Questions on a nanobody for a cupin domain protein from Actinoplanes

An arginine on a strand is the most distinctive residue of this site: it is positively charged, and several glutamates and aspartates lie in the same patch. The target is a cupin type-2 domain-containing protein from Actinoplanes, and the sequence shown may be only one domain of it. The binder is a nanobody, a single antibody domain that makes most of its contacts through three loops, CDR1, CDR2 and CDR3. Structures and binding effects here are all computed, not measured, and may be mistaken.

Target sequence: MFAATPGGGSRPFPASGPAPVVALSFTTVPGMGIFSFDVSVGRPVDAYGSVGLTAQKLVRGAAVEVTVLHVAAGGEIGRHPATADQLFLVTAGRGAVRTGDDDWEPIGAGQAILWRAGVDHATRAEAGITAVVVEMEDMPAQAR
Starting binder sequence: EVQLVESGGGLVQAGGSLRLSCVASGIDIGDRIMAWYRQPPGNERDWVATILARIAKYADSVKGRFTVSRDNAKNTLYLQMNSLEPEDTATYYCWDNWNRIWGQGTLVTVSS

This is the structural model for those sequences.
């Protein structure tokens, strides 16, 4: 997953005032009904030298976080270590991923890869990539 | 405003110990995915440890020497560093994985 620039507290905190609704507009949490997670509702991210990357936070629970990533055609997610065990599920498009210093390997819609905490990884999009990323406490070895 | 403030760094002899603290404000660190990273002088930031709800995970270079923990009542994340080596010299950063933020860091210098 992505790291922000150092300097803690620079990101605006979601409003904590008298609002009665638990679902906060500044942290995208699915409330009720059908919701969009296409590239137009995400935010651009340039961490790790990434190019054409847009991210949308989807779900947070006890030691579980779910994000959708969109990598534009020809874009990339730069090399970085996983903070937690991470399942990278490609739902659309195609490209390649690299784990550690291994060779790049193709990945496309309907495919997923699991990266363990601490493992460096990178992604390149050919025709673009939409992926759902699940970060959680324990991912069994059989997650593929 | 979400802030993470690291403290407890300093100069220590090889073989010594330090305990780092990270006080969070604007969030409840509860069962969040939280981590420690470190940046050695002139190098990239490296992953050190992650604490989850029930378990912690560690980089191989620190396993058995470092322990990450949290005190939810104080909204504080800790890194206990034992058997320190000169290679542990770095600025240490606390990381909130959900908000993608870290603090200003705290410098640890391990002298031989």
């Amino acid at each position: 997953m992505f790291a922000a620039t150092p300097g803690g507290g620079s990101r605006p905190f979601p409003a904590s005032g008298p609002a009665p609704v638990v679902a906060l507009s500044f942290t995208t949490v699915p409330g009720m009904g059908i919701f969009s997670f296409d590239v137009s509702v995400g935010r651009p991210v340039d961490a790790y030298g990434s190019v054409g990357l847009t991210a949308q936070k989807l779900v947070r629970g006890a030691a579980v976080e779910v994000t959708v990533l969109h990598v534009a055609a020809g874009g990339e997610i730069g090399r970085h270590p996983a903070t937690a065990d991470q399942l990278f599920l490609v739902t659309a498009g195609r490209g390649a991923v690299r784990t550690g210093d291994d060779d790049w390997e193709p990945i496309g819609a309907g495919q997923a890869i699991l990266w363990r905490a601490g493992v460096d990884h990178a992604t390149r999009a050919e025709a673009g990539i939409t992926a759902v990323v699940v970060e959680m406490e324990d991912m069994p070895a059989q997650a593929r | 405003e979400v802030q993470l403030v690291e403290s407890g760094g300093g100069l220590v002899q090889a073989g010594g110990s330090l305990r780092l603290s990270c006080v969070a404000s604007g969030i409840d660190i509860g069962d969040r995915i939280m981590a420690w990273y470190r940046q050695p002088p002139g190098n990239e930031r490296d992953w050190v440890a992650t604490i989850l709800a029930r378990i912690a995970k560690y980089a191989d270079s620190v396993k058995g020497r470092f322990t990450v923990s949290r005190d939810n009542a104080k909204n504080t994340l800790y890194l206990q560093m034992n058997s320190l080596e000169p290679e542990d010299t770095a600025t240490y950063y606390c990381w909130d994985n959900w908000n993608r933020i870290w603090g200003q860091g705290t410098l640890v210098t391990v002298s031989s």

Residues are numbered sequentially along each chain. The arginine is the target's Arg60, and the acidic residues include its Glu65, Asp85, Glu135, Glu137 and Asp138. Each step below makes one or more substitutions in the parent, the best design so far.

What happens when CDR3 of the starting design takes p.Trp98Arg? Computed binding goes down, by a large margin, and the parent stays. In the parent, Trp98 lies against the target's Lys57, Val59, Arg60 and Glu65, and its backbone hydrogen-bonds to Lys57 and Glu65. Arg98 has no position the model can place with confidence. A likely reason is that arginine cannot replace the broad aromatic surface of tryptophan.

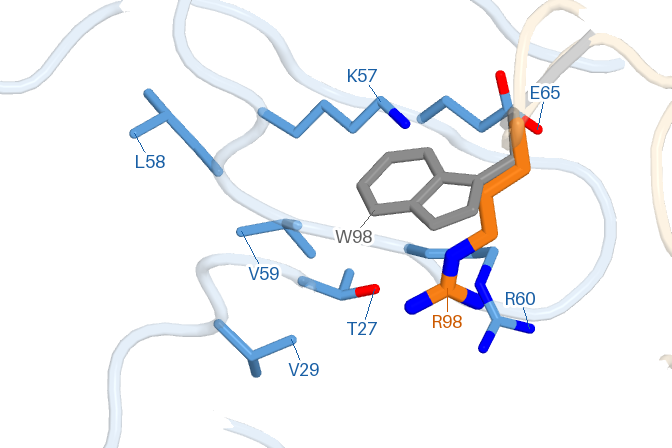
p.Trp98Arg laid onto the earlier design's pose, with the old side chain gray, the new one orange and target residues, including Lys57, Val59, Arg60 and Glu65, blue. The close-ups each come from a single predicted structure, whose polar contacts are dashed; the description keeps to bonds found in a majority of the models.

In CDR2, how does p.Leu52Gly compare with the same parent? Computed binding goes up, and the glycine version becomes the new parent. Leu52 rests against the target's Glu137, whereas Gly52 only grazes Ala63 and Glu137. Nearby, the binder's Lys57 now lies against the target's Asp138. The leucine contact seems dispensable, perhaps because this spot has little need for a bulky side chain.

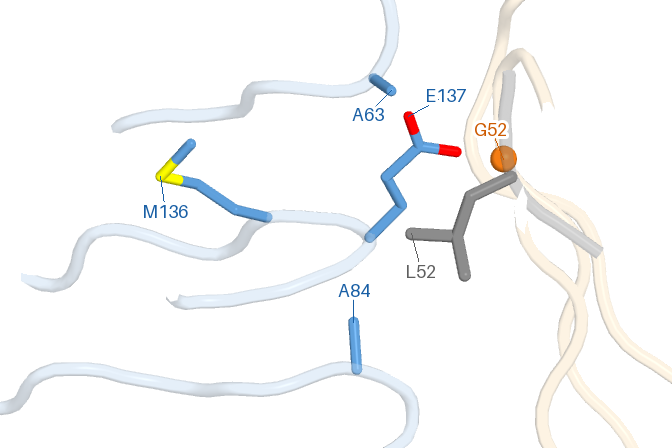
p.Leu52Gly, with the target's Ala63, Ala84, Met136 and Glu137.

The neighboring CDR2 position offers another test: what does p.Ala53Phe do? It sends computed binding down, so the parent is unchanged. The backbone of residue 53 hydrogen-bonds to the target's Glu137 both before and after. What disappears is the contact between the binder's Lys57 and the target's Asp138. The large phenylalanine ring adds no clear contact of its own, so its bulk may cost more than it brings.

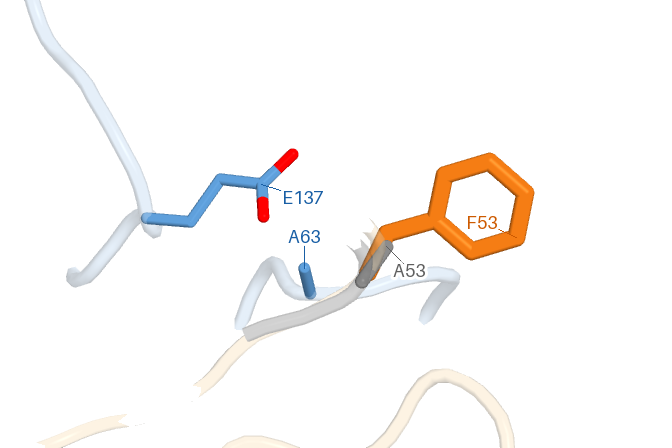
p.Ala53Phe, with the target's Ala63 and Glu137.

Now two CDR3 substitutions arrive together, p.Asn99Ser + p.Ile101Gln. Which way does the prediction move? Computed binding goes up, and both changes are carried into the new parent. Yet neither residue does much at the interface: position 99 makes only slight contact with the target's Lys57 before and after, and position 101 has no lasting contact in either version. The one gain is that the binder's Asn97 now also lies against the target's Glu65. These contacts do not really explain the improvement, and nothing here separates the two substitutions.

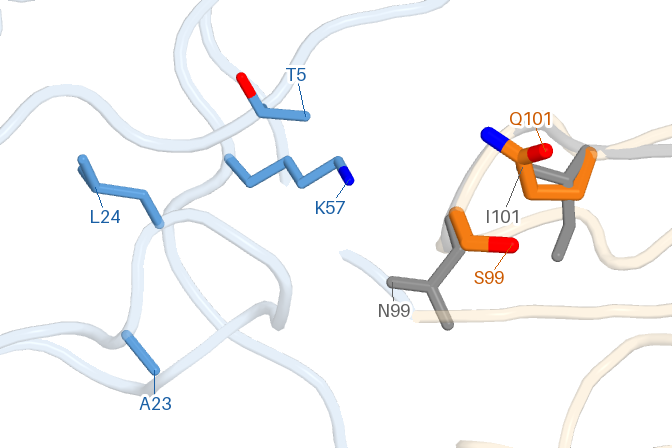
p.Asn99Ser + p.Ile101Gln, with the target's Thr5, Ala23, Leu24 and Lys57.

Can CDR3 accept smaller rings, in the pair p.Trp98Tyr + p.Arg100His? Computed binding goes down sharply, and the parent stays. Trp98 covers the target's Lys57, Val59, Arg60 and Glu65; Tyr98 reaches only Arg60 and Gly61, with a backbone hydrogen bond to Arg60. Arg100 forms a salt bridge with the target's Glu135 and touches Met1, Phe2 and Ala3, while His100 touches Ala3 and hydrogen-bonds to Lys57 and Glu65. The whole binder shifts, and its Asp31 loses its contacts with the target's Ala62 and Ala63. The smaller aromatic surface at 98 may contribute, but the pair cannot be split.

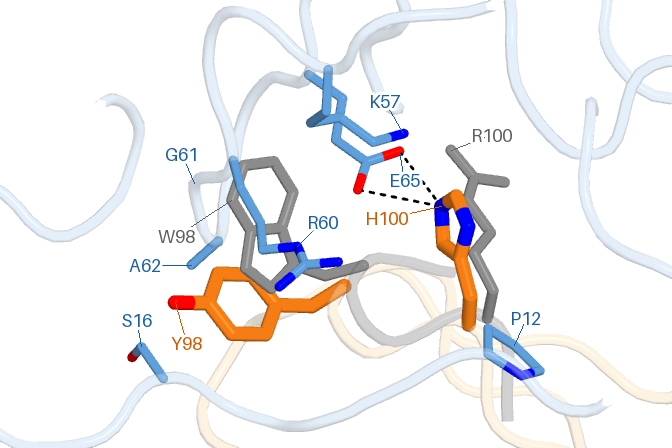
p.Trp98Tyr + p.Arg100His, with the old binder laid onto the new pose and target residues including Lys57, Arg60, Gly61 and Glu65.

Suppose the parent instead receives p.Ile55Met in CDR2 + p.Arg100Leu in CDR3. What follows? Again computed binding goes down by a wide margin, and neither change is kept. Met55 holds the contacts of Ile55: a backbone hydrogen bond to the target's Glu137, and packing against Glu137 and Asp138. Leu100 touches the target's Phe2, Ala4 and Lys57 but loses the salt bridge to Glu135, as an uncharged side chain must. The pose moves too, and the binder's Ile33 leaves the target's Ala63 and Glu135. The lost charge pair is a plausible cause, though the two substitutions were not tested apart.

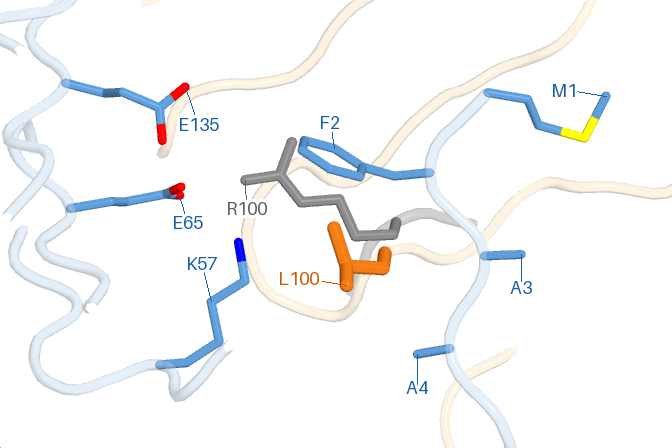
p.Arg100Leu, with the target's Met1, Phe2, Ala3, Ala4, Lys57, Glu65 and Glu135.

What does p.Ile33Tyr do in CDR1, where a greasy side chain gives way to a larger one with a hydroxyl? Computed binding goes down, and the drop is large; the parent keeps Ile33. On paper the tyrosine looks generous. It keeps the isoleucine's contacts with the target's Ala63, Glu65, Ala84, Glu135 and Met136, adds Glu137, and hydrogen-bonds to the backbone of Ala63, Val64 and Glu137. Around it, however, the binder's Asp31 loses a backbone hydrogen bond with Ala63, its Lys57 loses a salt bridge with Asp138, and its Asn97 no longer lies against Glu65. The extra size may disturb these neighbors.

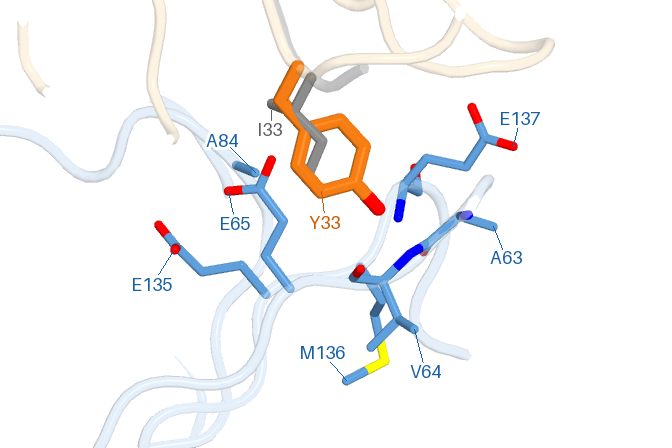
p.Ile33Tyr, with the target's Ala63, Val64, Glu65, Ala84, Glu135, Met136 and Glu137.

Beside it in CDR1, how does p.Arg32Lys fare, one positive side chain for another? Computed binding goes up, and Lys32 joins the parent. Arg32 sits near the target's Arg60, like charge facing like charge. Lys32 lies alongside that same arginine, while the binder's Asp96 gains a salt bridge with it and the backbone of Ile33 a hydrogen bond. Because lysine is still positive, repulsion has not simply been removed; its smaller charged end may leave Asp96 more room.

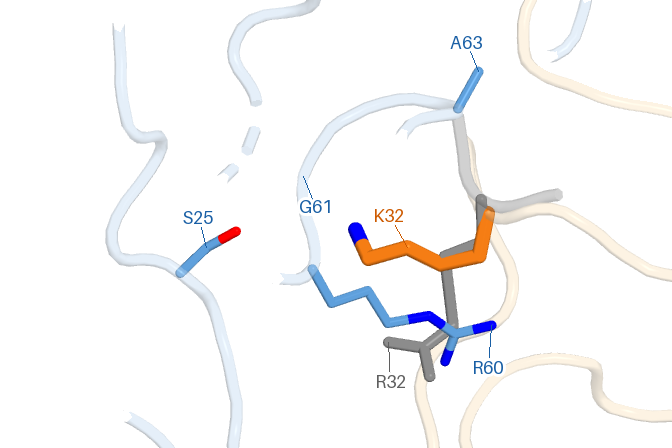
p.Arg32Lys, with the target's Ser25, Arg60, Gly61 and Ala63.

Would a ring serve better at the center of CDR3, as in p.Asn97His? Computed binding goes down, and the parent stands. Asn97 hydrogen-bonds to the target's Glu65, Thr83 and Glu135. His97 still touches all of them but hydrogen-bonds only to Thr83 and Glu135, and the binder's Ile33 loses its contact with Glu135. The likely cost is the missing hydrogen bond to Glu65.

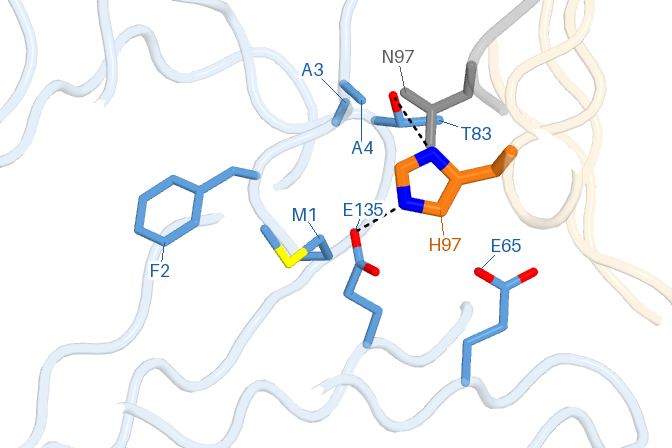
p.Asn97His, with the target's Met1, Phe2, Ala3, Ala4, Glu65, Thr83 and Glu135.

Two CDR1 positions change at once in p.Lys32Tyr + p.Ala35Ser: does the parent gain or lose? It loses heavily; computed binding goes far down, and both substitutions are dropped. In the parent, Lys32 lies along the target's Arg60, and Ala35 has only a slight contact with Thr83. Neither new residue can be placed reliably, so the contacts cannot say which one does the harm, or how.

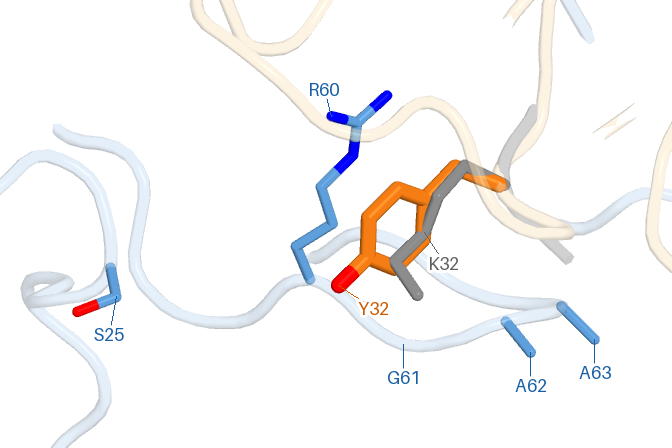
p.Lys32Tyr, with the target's Ser25, Arg60, Gly61, Ala62 and Ala63.

What if position 52 in CDR2 regains a side chain, this time a polar one, through p.Gly52Asn? Computed binding goes down a long way, so Gly52 remains in the parent. Asn52 does make firmer contact with the target's Ala63 and Glu137 than glycine does. But the binder's Ile33 loses its backbone hydrogen bond to Arg60 and its contacts with Ala63 and Met136. The added size probably crowds this part of the interface.

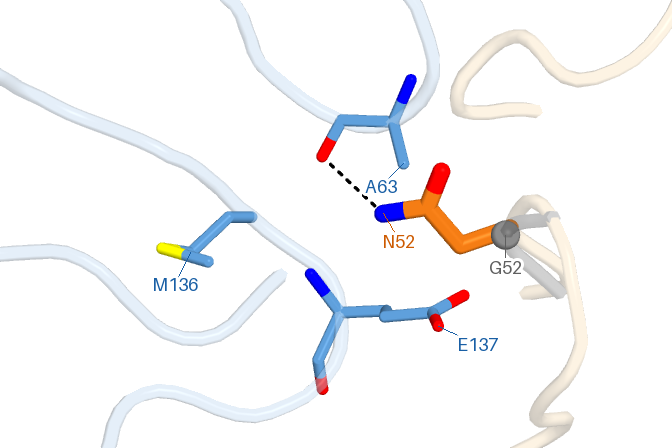
p.Gly52Asn, with the target's Ala63, Met136 and Glu137.

How much does a very large side chain matter at CDR3 position 99, in p.Ser99Trp? Computed binding holds about level, so the parent is kept as it is. Ser99 makes slight contact with the target's Lys57, and Trp99 makes equally slight contact with Arg60. Size alone seems to count for little where the side chain finds so little of the target to touch.

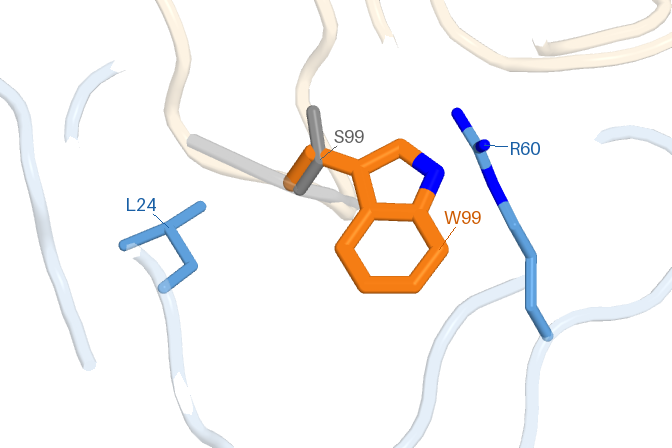
p.Ser99Trp, with the old binder laid onto the new pose and the target's Leu24 and Arg60.

Does p.Asp96Gln, which trades a charged CDR3 side chain for a neutral polar one, preserve the prediction? No: computed binding goes down steeply, and Asp96 stays in the parent. Asp96 forms a salt bridge with the target's Arg60, whereas Gln96 manages only a hydrogen bond to it. The pose shifts as well. The binder's Tyr37 and Asn97 pick up contacts with the target's Pro81 and Tyr48, but Asp31 and Ile33 lose theirs with Ala63, and Ile33 also loses its hydrogen bond to Arg60. The missing negative charge is the likeliest reason.

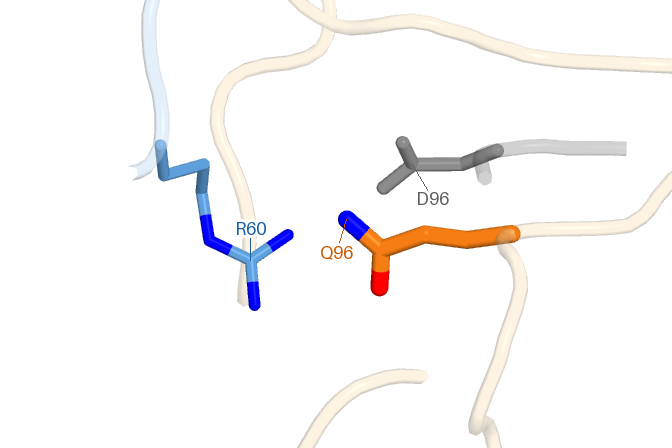
p.Asp96Gln, with the target's Arg60.

At position 97, what does the shorter side chain of p.Asn97Ser achieve? Computed binding goes down, and the asparagine is retained. Ser97 keeps a hydrogen bond to the target's Glu65 but loses those to Thr83 and Glu135. The binder's Ile33 also leaves Glu65, while its Asp96 comes close to that glutamate, negative beside negative. Serine is probably too short to make all of asparagine's contacts.

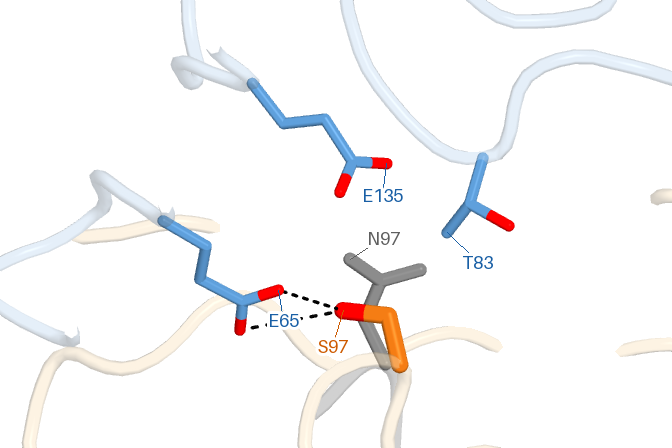
p.Asn97Ser, with the target's Glu65, Thr83 and Glu135.

And p.Asp96Ser, a small neutral residue in the same CDR3 loop? Here too computed binding goes down by a large amount, and the parent does not change. The salt bridge from Asp96 to the target's Arg60 is gone, and Ser96 has no position that can be trusted. With no charge, serine cannot restore that pairing, which probably accounts for much of the loss.

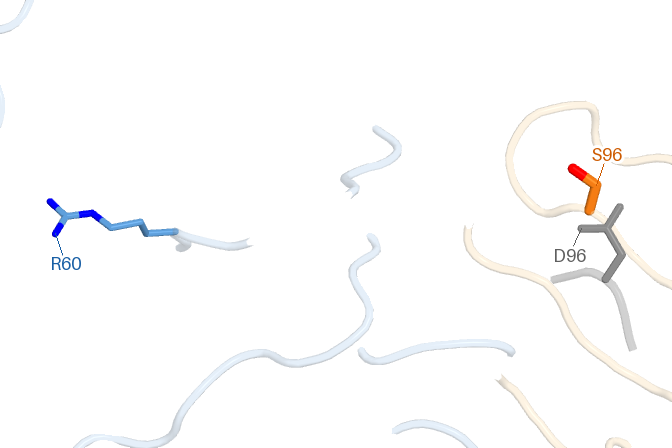
p.Asp96Ser, with the target's Arg60.

Finally, what is the effect of p.Asp31Phe in CDR1? Computed binding goes down, and Asp31 stays. The direct contacts look the same for both residues: each lies against the target's Ala62 and shares a backbone hydrogen bond with Ala63. The only noted difference is that the binder's Asp96 now sits near the target's Glu65, another negative charge. That may hurt a little, but the contacts leave most of the result unexplained.

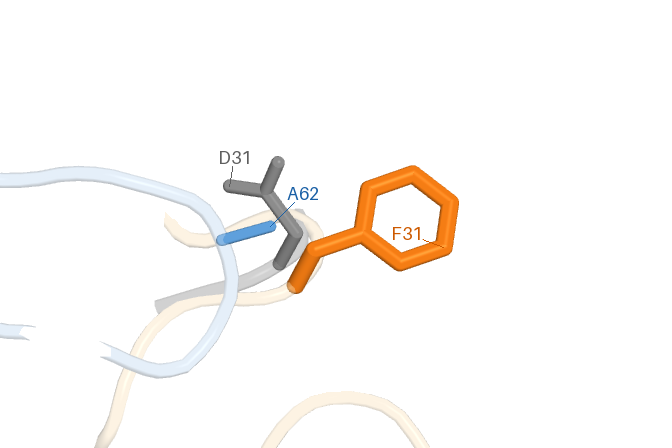
p.Asp31Phe, with the target's Ala62.

Which design stands at the end? It is the last parent, carrying p.Arg32Lys + p.Leu52Gly + p.Asn99Ser + p.Ile101Gln relative to the start. Its computed binding is far above that of the starting design, although the modelled interface earns only moderate confidence.

Final binder sequence: EVQLVESGGGLVQAGGSLRLSCVASGIDIGDKIMAWYRQPPGNERDWVATIGARIAKYADSVKGRFTVSRDNAKNTLYLQMNSLEPEDTATYYCWDNWSRQWGQGTLVTVSS

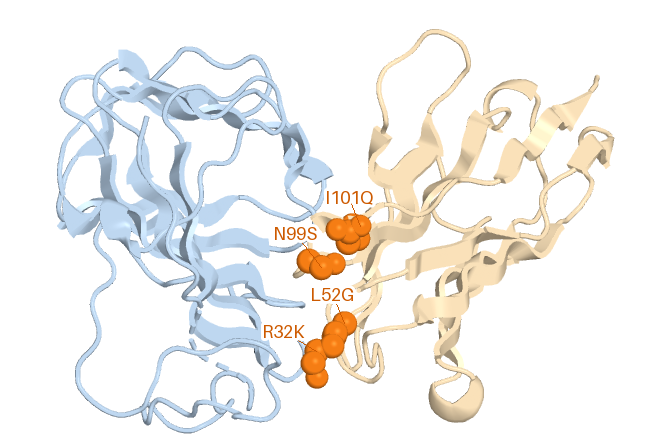
The whole final complex, with the target pale blue, the binder pale orange and the side chains that differ from the start as orange spheres.

What, then, does this target want from a binder? The predictions favor a CDR3 that carries much of the interface. At position 98 they favor tryptophan, whose wide aromatic surface covers the target's Lys57, Val59, Arg60 and Glu65; arginine does badly there, and so does tyrosine, though only in a pair. At 96 they favor a negative charge to meet Arg60, since neutral glutamine and serine both fall far. At 97 they favor asparagine, which hydrogen-bonds to Glu65, Thr83 and Glu135 together, as neither histidine nor serine does. A positive residue at 100, facing Glu135, looks useful, but both of its replacements came with a second substitution.

In CDR1, isoleucine at 33 is preferred to the bulkier tyrosine, and lysine at 32 to arginine beside Arg60; tyrosine at 32 was tried only in a losing pair. Aspartate at 31 is preferred to phenylalanine, for reasons that remain unclear. In CDR2, glycine at 52 is predicted to do better than leucine or asparagine, and alanine at 53 better than phenylalanine, so bulk is best avoided there. The binder's Lys57 faces the target's Asp85 and Asp138, a sensible charge match that was never tested by substitution. Position 99 seems tolerant, with serine and tryptophan about equal. The broader lesson is to judge a new contact by what its neighbors lose: Tyr33 and Asn52 both gain contacts of their own, and in both cases computed binding goes down.